The target was dephospho-CoA kinase from an unclassified member of the Bdellovibrionales.

Target sequence: MKWVGLTGGIATGKSTVAKLIRDLGLPVVDADHLAREVTKPGSVGLKKIVEEFGLSVLTPRGELDREKLGVEIFNNEQKRLRLENILHPLIRELRAVERRNLEKQGCELAFYDVPLLFEKNMDDEFDATILVYASQSEQRSRLRDRNGMAEEQIEARLRAQLSIDEKLKRADYVILNNGSLTQLKLNVQTVIGELSSS

Starting minibinder sequence: MEEFFEFFFNYFKERGLGDEFKSVLEALRNSPTSDIEFEDLDVEPSYFQDEETFFMFLLMLDFLKAHKKEALDYFFN

The two are predicted to dock like this:
Amino acid sequence: MKWVGLTGGIATGKSTVAKLIRDLGLPVVDADHLAREVTKPGSVGLKKIVEEFGLSVLTPRGELDREKLGVEIFNNEQKRLRLENILHPLIRELRAVERRNLEKQGCELAFYDVPLLFEKNMDDEFDATILVYASQSEQRSRLRDRNGMAEEQIEARLRAQLSIDEKLKRADYVILNNGSLTQLKLNVQTVIGELSSS
Amino acid sequence: MEEFFEFFFNYFKERGLGDEFKSVLEALRNSPTSDIEFEDLDVEPSYFQDEETFFMFLLMLDFLKAHKKEALDYFFN
Repeated sequence: MKWVGLTGGIATGKSTVAKLIRDLGLPVVDADHLAREVTKPGSVGLKKIVEEFGLSVLTPRGELDREKLGVEIFNNEQKRLRLENILHPLIRELRAVERRNLEKQGCELAFYDVPLLFEKNMDDEFDATILVYASQSEQRSRLRDRNGMAEEQIEARLRAQLSIDEKLKRADYVILNNGSLTQLKLNVQTVIGELSSS
Repeated sequence: MEEFFEFFFNYFKERGLGDEFKSVLEALRNSPTSDIEFEDLDVEPSYFQDEETFFMFLLMLDFLKAHKKEALDYFFN
């Protein structure tokens, strides 16, 4: 199975590409899925959180009560660090489990959505990487027009990441998103076809 | 209560997610109920640095939902 890292930059449309990949029937694992799975009932994560913070962080049905966990950690940096230290290795392990499960299902191609793939130097963890690309001027336009973001905030967000052009030099494949949804869908299909034949 | 609001606001602001925090408040203000899920927000998952930051966002979302009236009074009044 090819394990493919999917990344982009702020406002490049990576979530739209992830949706288009799923519409083609291909699996995309993301942070939302993993964040929910790591603490579901019966998980090691939930057990460890209860051991650290007490039974008070459970709902009556035995699910994580996120409001109560927030109360436990909000004013205690040491507790926040302990929570992070519980979550980080379990999320990493859960990614490996999800990869193995997809392999056992006979999937030939699977994607992991990684917002800061290149910033965290995770590219060697994948068989290939895809960058969802939009020009920096398009990123600025989208942040301004869609989010109502002030120019100072736009610049601060862009500076917090590697530039899109720096990422472009490192990615194995590029999905251009400077145009219509119809063109983006075609670009996704092209890259998927290239990955399937290599 | 106000300490919780300040904590979550500063936590996400420091990570460049201040506008995503505000999107939750706007969604709560515009909804007659507190039945808002992440999928109902105008928030891109690509804005989150890692899974842990996203987990913290889910904690914040559920906290603000549980304390909607107080949160709206604090941030808008």

All structures and changes in binding described here were predicted by computation rather than measured.

## Variant 1: Glu3Leu/Phe48Val

After Glu3Leu/Phe48Val, the binder was predicted to hold the target about as tightly as its parent, the starting design. In the binder's first helix, Leu3 lay against target Phe74 as glutamate had, while loop residue 48 only grazed target Pro115 in either form. Nearby, contact with target Lys120 passed from binder Gln49 to Asp50. Neither swap was retained.

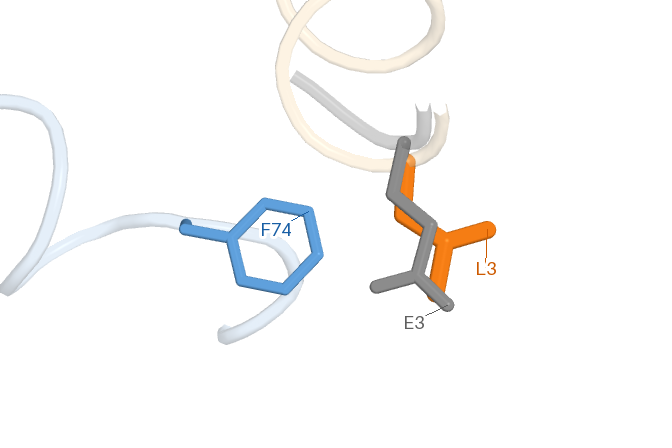
Glu3Leu beside target Phe74, with the old side chain in gray, the new one in orange and the target in blue. Only one of the repeated predictions is pictured each time, with dashes for its possible hydrogen bonds; the description keeps to bonds found in a majority of the models.

## Variant 2: Met56Val

Given Met56Val, the binder was expected to bind far worse. Met56, in the third helix, had rested on target Ile73, and with valine no reliable complex could be modelled. A short, branched side chain may have lacked the reach of methionine, and valine is also less suited to a helix. The parent was kept.

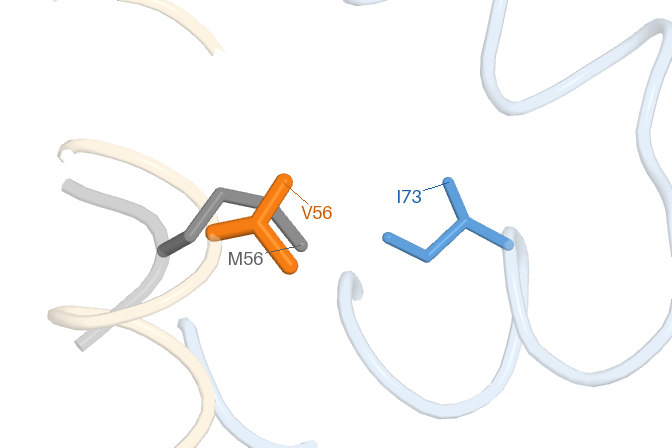
Met56Val with target Ile73.

## Variant 3: Glu44His/Phe54Tyr

Once Glu44His/Phe54Tyr was in the sequence, predicted affinity was much lower. Binder Glu44, in a loop, had hydrogen-bonded to target Ser15, and Phe54, in the third helix, had covered target Ala31, Asp32 and Ala35. The variant had no dependable binding arrangement. A disrupted hydrogen bond or a crowded tyrosine hydroxyl could have been responsible, but the swaps were not tested separately, and both were dropped.

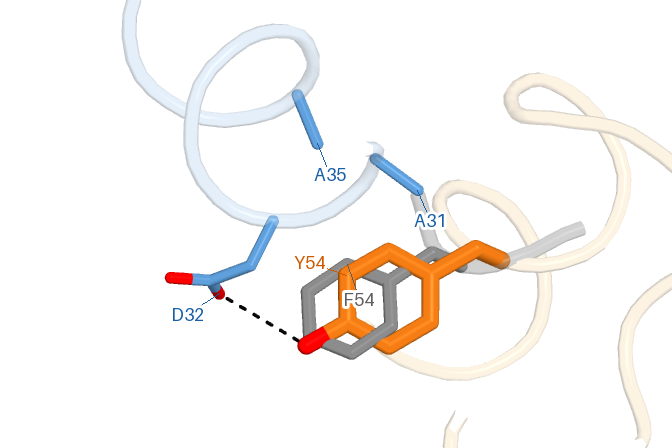
Phe54Tyr with target Ala31, Asp32 and Ala35.

## Variant 4: Glu39Asp/Met56Gln

With Glu39Asp/Met56Gln, the binder's modelled hold loosened. The shorter Asp39 lost the salt bridge from its loop to target Arg36 while remaining near the like-charged target Asp32. Polar Gln56 only brushed target Ile73 and Leu83, and binder Glu52 and Phe55 slipped off target Ile91 and Ala35, respectively. Either swap might have caused the decline, although it was consistent with position 56 needing a long nonpolar side chain. The parent stood.

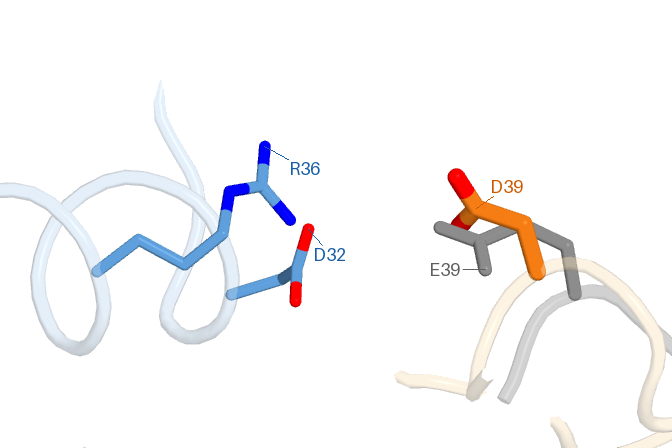
Glu39Asp with target Asp32 and Arg36.

## Variant 5: Glu51Lys

After Glu51Lys, the binder was predicted to hold the target far more loosely than the parent. Glu51, in the third helix, had formed a salt bridge with target Arg95 and a hydrogen bond with Tyr112, while lying against Ala31, Leu34 and Ile91. Lysine gave no credible complex, probably because it brought positive charge toward the arginine in an enclosed site. The swap was discarded.

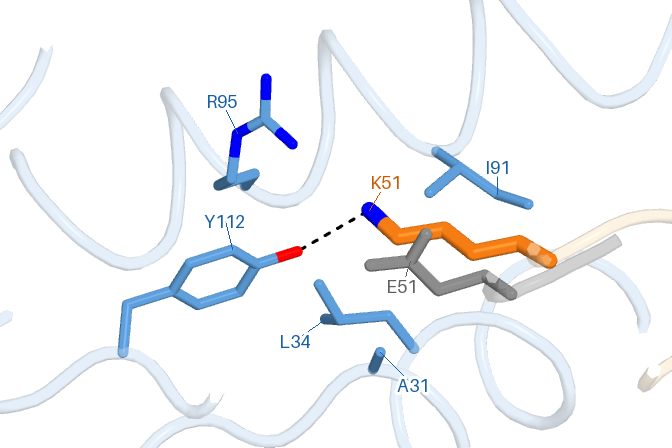
Glu51Lys with target Ala31, Leu34, Ile91, Arg95 and Tyr112.

## Variant 6: Asp19Ser

A binder carrying Asp19Ser was expected to bind much as before. Asp19, in the second helix, had formed a salt bridge with target Arg157, which serine scarcely reached. That pairing apparently contributed little, perhaps because binder Glu20 engaged the same arginine. The parent remained unchanged.

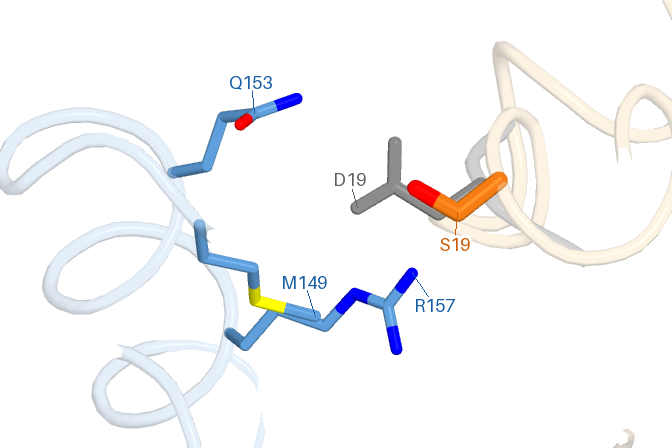
Asp19Ser with target Met149, Gln153 and Arg157.

## Variant 7: Phe4Met

Once Phe4Met was introduced, computed affinity was higher. Phe4, in the first helix, had lain on target Val71 and Phe74. Methionine preserved these contacts and also reached Gly70, although binder Phe54 lost touch with target Ala31. A slimmer hydrophobic side chain may have fitted this helical surface better than a rigid ring. This variant became the parent.

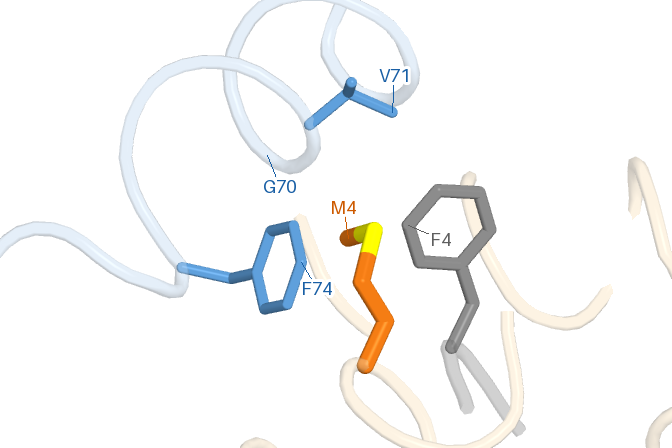
Phe4Met with target Gly70, Val71 and Phe74.

## Variant 8: Met4Ile

With Met4Ile, the predicted hold tightened. Isoleucine stayed against target Val71 and Phe74 but gave up Gly70, so the contacts alone did not explain the gain. Possibly a compact hydrophobic side chain with less freedom to move was easier to settle in place. Ile4 was carried forward.

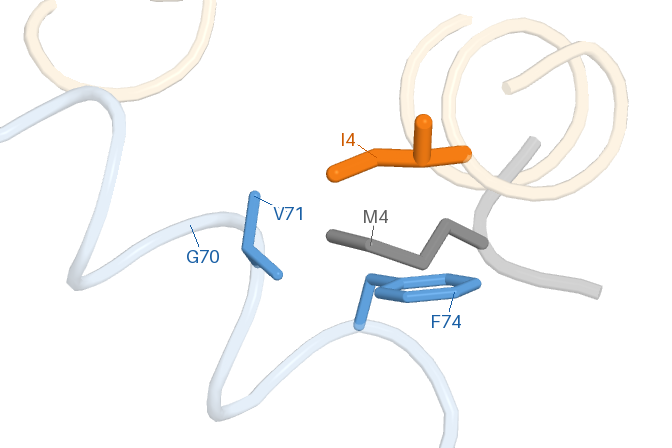
Met4Ile with target Gly70, Val71 and Phe74.

## Variant 9: Phe55Met

After Phe55Met, the modelled binder held on much more weakly than the parent. Phe55, in the third helix, had filled a largely hydrophobic pocket lined by target Ala35, Thr39, Leu64, Leu69, Leu83 and Leu87. With methionine, the binder could not be placed with confidence. Hydrophobicity alone seemed insufficient here, and the pocket probably required the bulk and shape of the ring. Phe55 was kept.

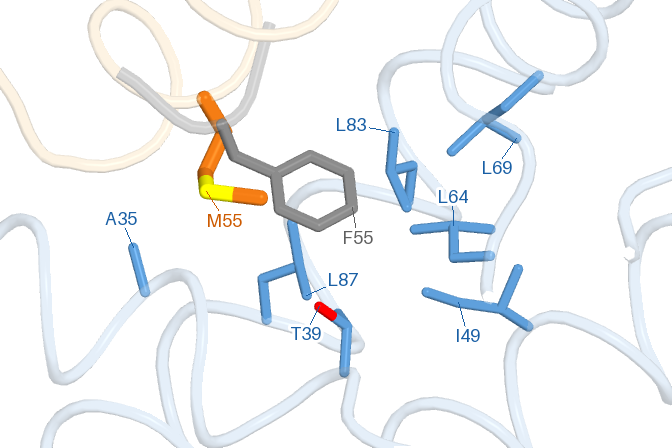
Phe55Met with target Ala35, Thr39, Ile49, Leu64, Leu69, Leu83 and Leu87.

## Variant 10: Ile4Met/Tyr47Leu

Given Ile4Met/Tyr47Leu, the binder was expected to bind less well. Met4 regained target Gly70, and Leu47, in the loop, met target Ile10 as tyrosine had. Binder Glu44 lost its hydrogen bond to target Ser15, while Glu52 gained one to the backbone of target His88. Because methionine had already proved less favorable than isoleucine at position 4, the decline could not be assigned to Leu47. Neither swap was adopted.

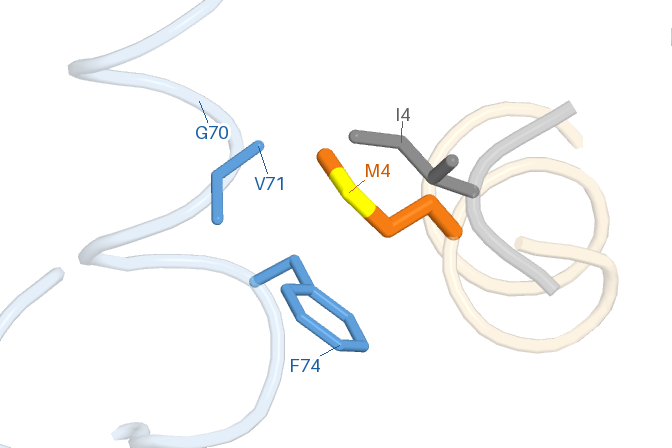
Ile4Met with target Gly70, Val71 and Phe74.

## Variant 11: His67Glu

Once His67Glu was in place, predicted affinity was lower. Binder His67, just beyond the third helix, had touched and hydrogen-bonded to the target's Glu67, which happened to share its number. The swap replaced that pairing with neighboring negative charges, whose repulsion probably added to the cost of the lost bond. Histidine was retained.

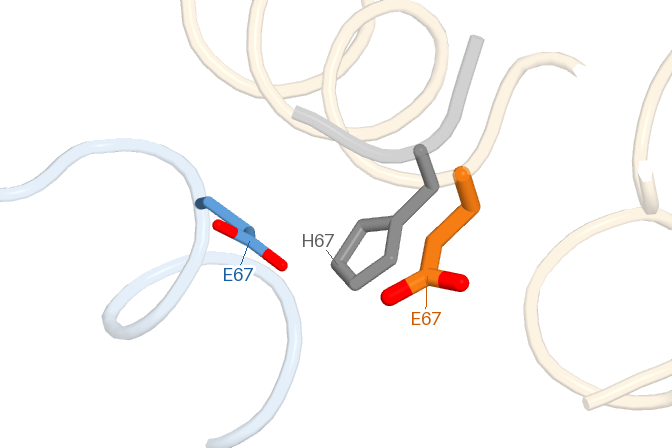
Binder His67Glu with target Glu67.

## Variant 12: Glu3Asp/Ser46Asp

With Glu3Asp/Ser46Asp, the computed hold became tighter. Asp3 remained against target Phe74. In the loop, Ser46 had only skimmed target Lys14 and Pro115, whereas Asp46 lay against Lys14, formed a salt bridge with it and accepted hydrogen bonds from the backbone of Lys14 and Ser15. This stretch of the target resembled a phosphate-binding loop, which would suit a carboxylate despite the nearby target Asp113. The new contacts pointed to Asp46, though neither swap was tested alone. Both entered the parent.

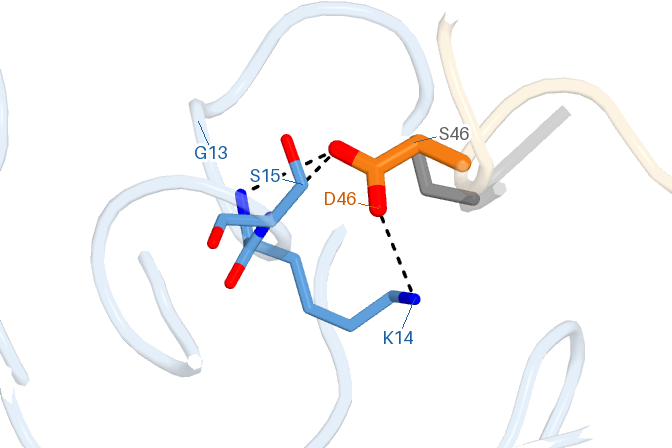
Ser46Asp with target Gly13, Lys14 and Ser15.

## Variant 13: Glu52Phe

After Glu52Phe, the binder was predicted to hold on about as firmly as the parent. Glu52, in the third helix, had hydrogen-bonded to target His88 and lain against it and Ile91. Phenylalanine instead met target Leu83, Glu84 and Leu87, while binder Asp50 came near the like-charged Glu84. The new packing may simply have offset these costs. The swap was not taken up.

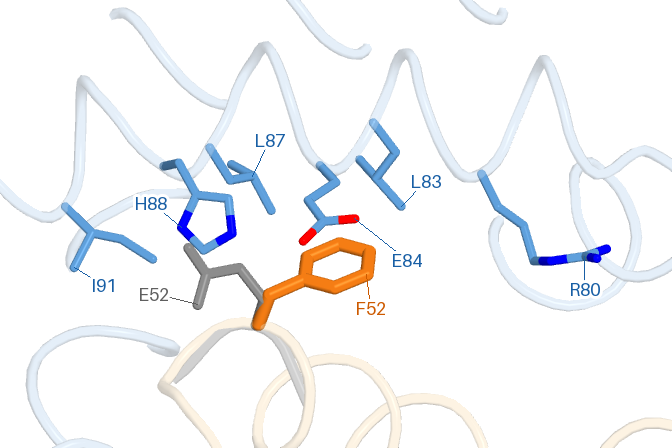
Glu52Phe with target Arg80, Leu83, Glu84, Leu87, His88 and Ile91.

## Variant 14: Leu58Trp

A binder bearing Leu58Trp was expected to bind worse. At this third-helix position, tryptophan lay against target Arg36 and Arg66 just as leucine had, but binder Phe55 lost contact with target Ala35. The larger ring found no new partner and may have disturbed the seating of Phe55. Leucine stayed.

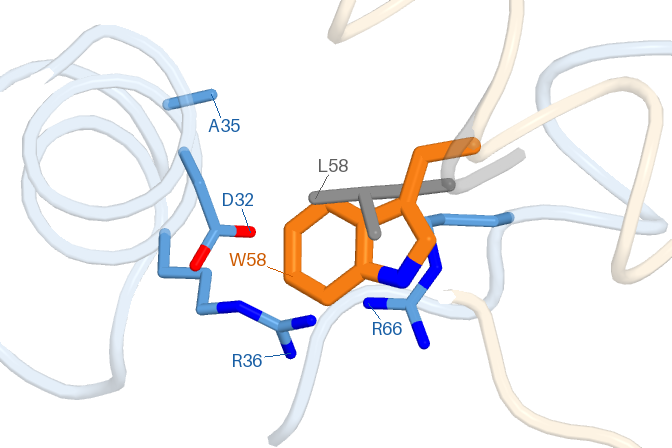
Leu58Trp with target Asp32, Ala35, Arg36 and Arg66.

## Variant 15: Ile4Gln

Once Ile4Gln was present, predicted affinity was far lower. Glutamine still touched target Phe74, by then isoleucine's remaining partner. Elsewhere, binder Phe7 reached target Ile73, Tyr11 engaged target Arg80 and Glu84, and His67 lost its packing against target Glu67. These shifts did not readily explain so large a loss, but a polar amide was probably ill suited to the hydrophobic surface. The swap was rejected.

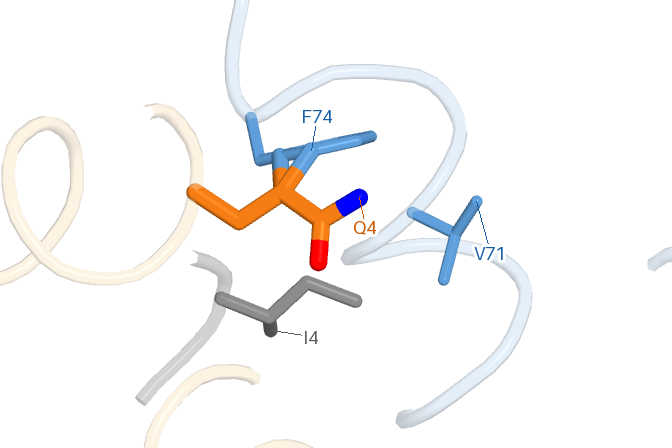
Ile4Gln with target Val71 and Phe74.

## The final design and the target's preferences

The best design was variant 12, which differed from the start by Glu3Asp/Phe4Ile/Ser46Asp. It was predicted to bind far better than the starting design, through a confidently modelled interface.

Final sequence: MEDIFEFFFNYFKERGLGDEFKSVLEALRNSPTSDIEFEDLDVEPDYFQDEETFFMFLLMLDFLKAHKKEALDYFFN

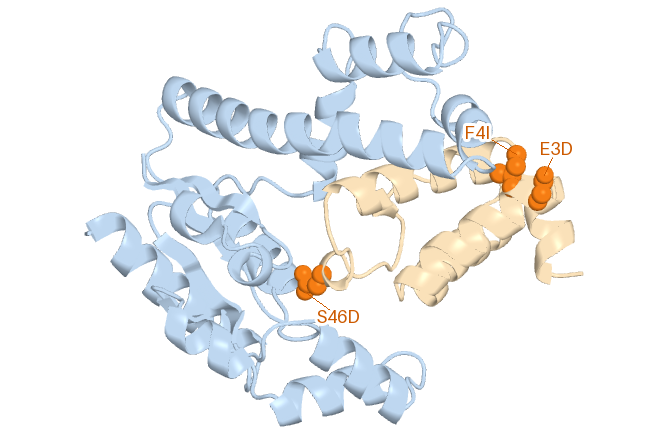
The final complex, with the target in pale blue, the binder in pale orange and the side chains that differ from the start as orange spheres.

The predictions favored an interface anchored by the binder's third helix, with an aromatic ring at position 55 in the hydrophobic pocket, glutamate at 51 facing target Arg95 and Tyr112, and a long nonpolar side chain at 56 against target Ile73. Around this core, they favored a compact aliphatic residue at binder position 4 beside target Phe74, and histidine at 67 as a hydrogen-bond partner for target Glu67. Aspartate at binder position 46 suited target Lys14 and Ser15, although its benefit was seen only alongside Asp3.

Binder positions 3, 19, 48 and 52 appeared tolerant of the swaps tried. The predictions argued against a positive charge at 51, a negative charge at 67, smaller side chains at 55 or 56, tryptophan at 58 and a polar residue at 4.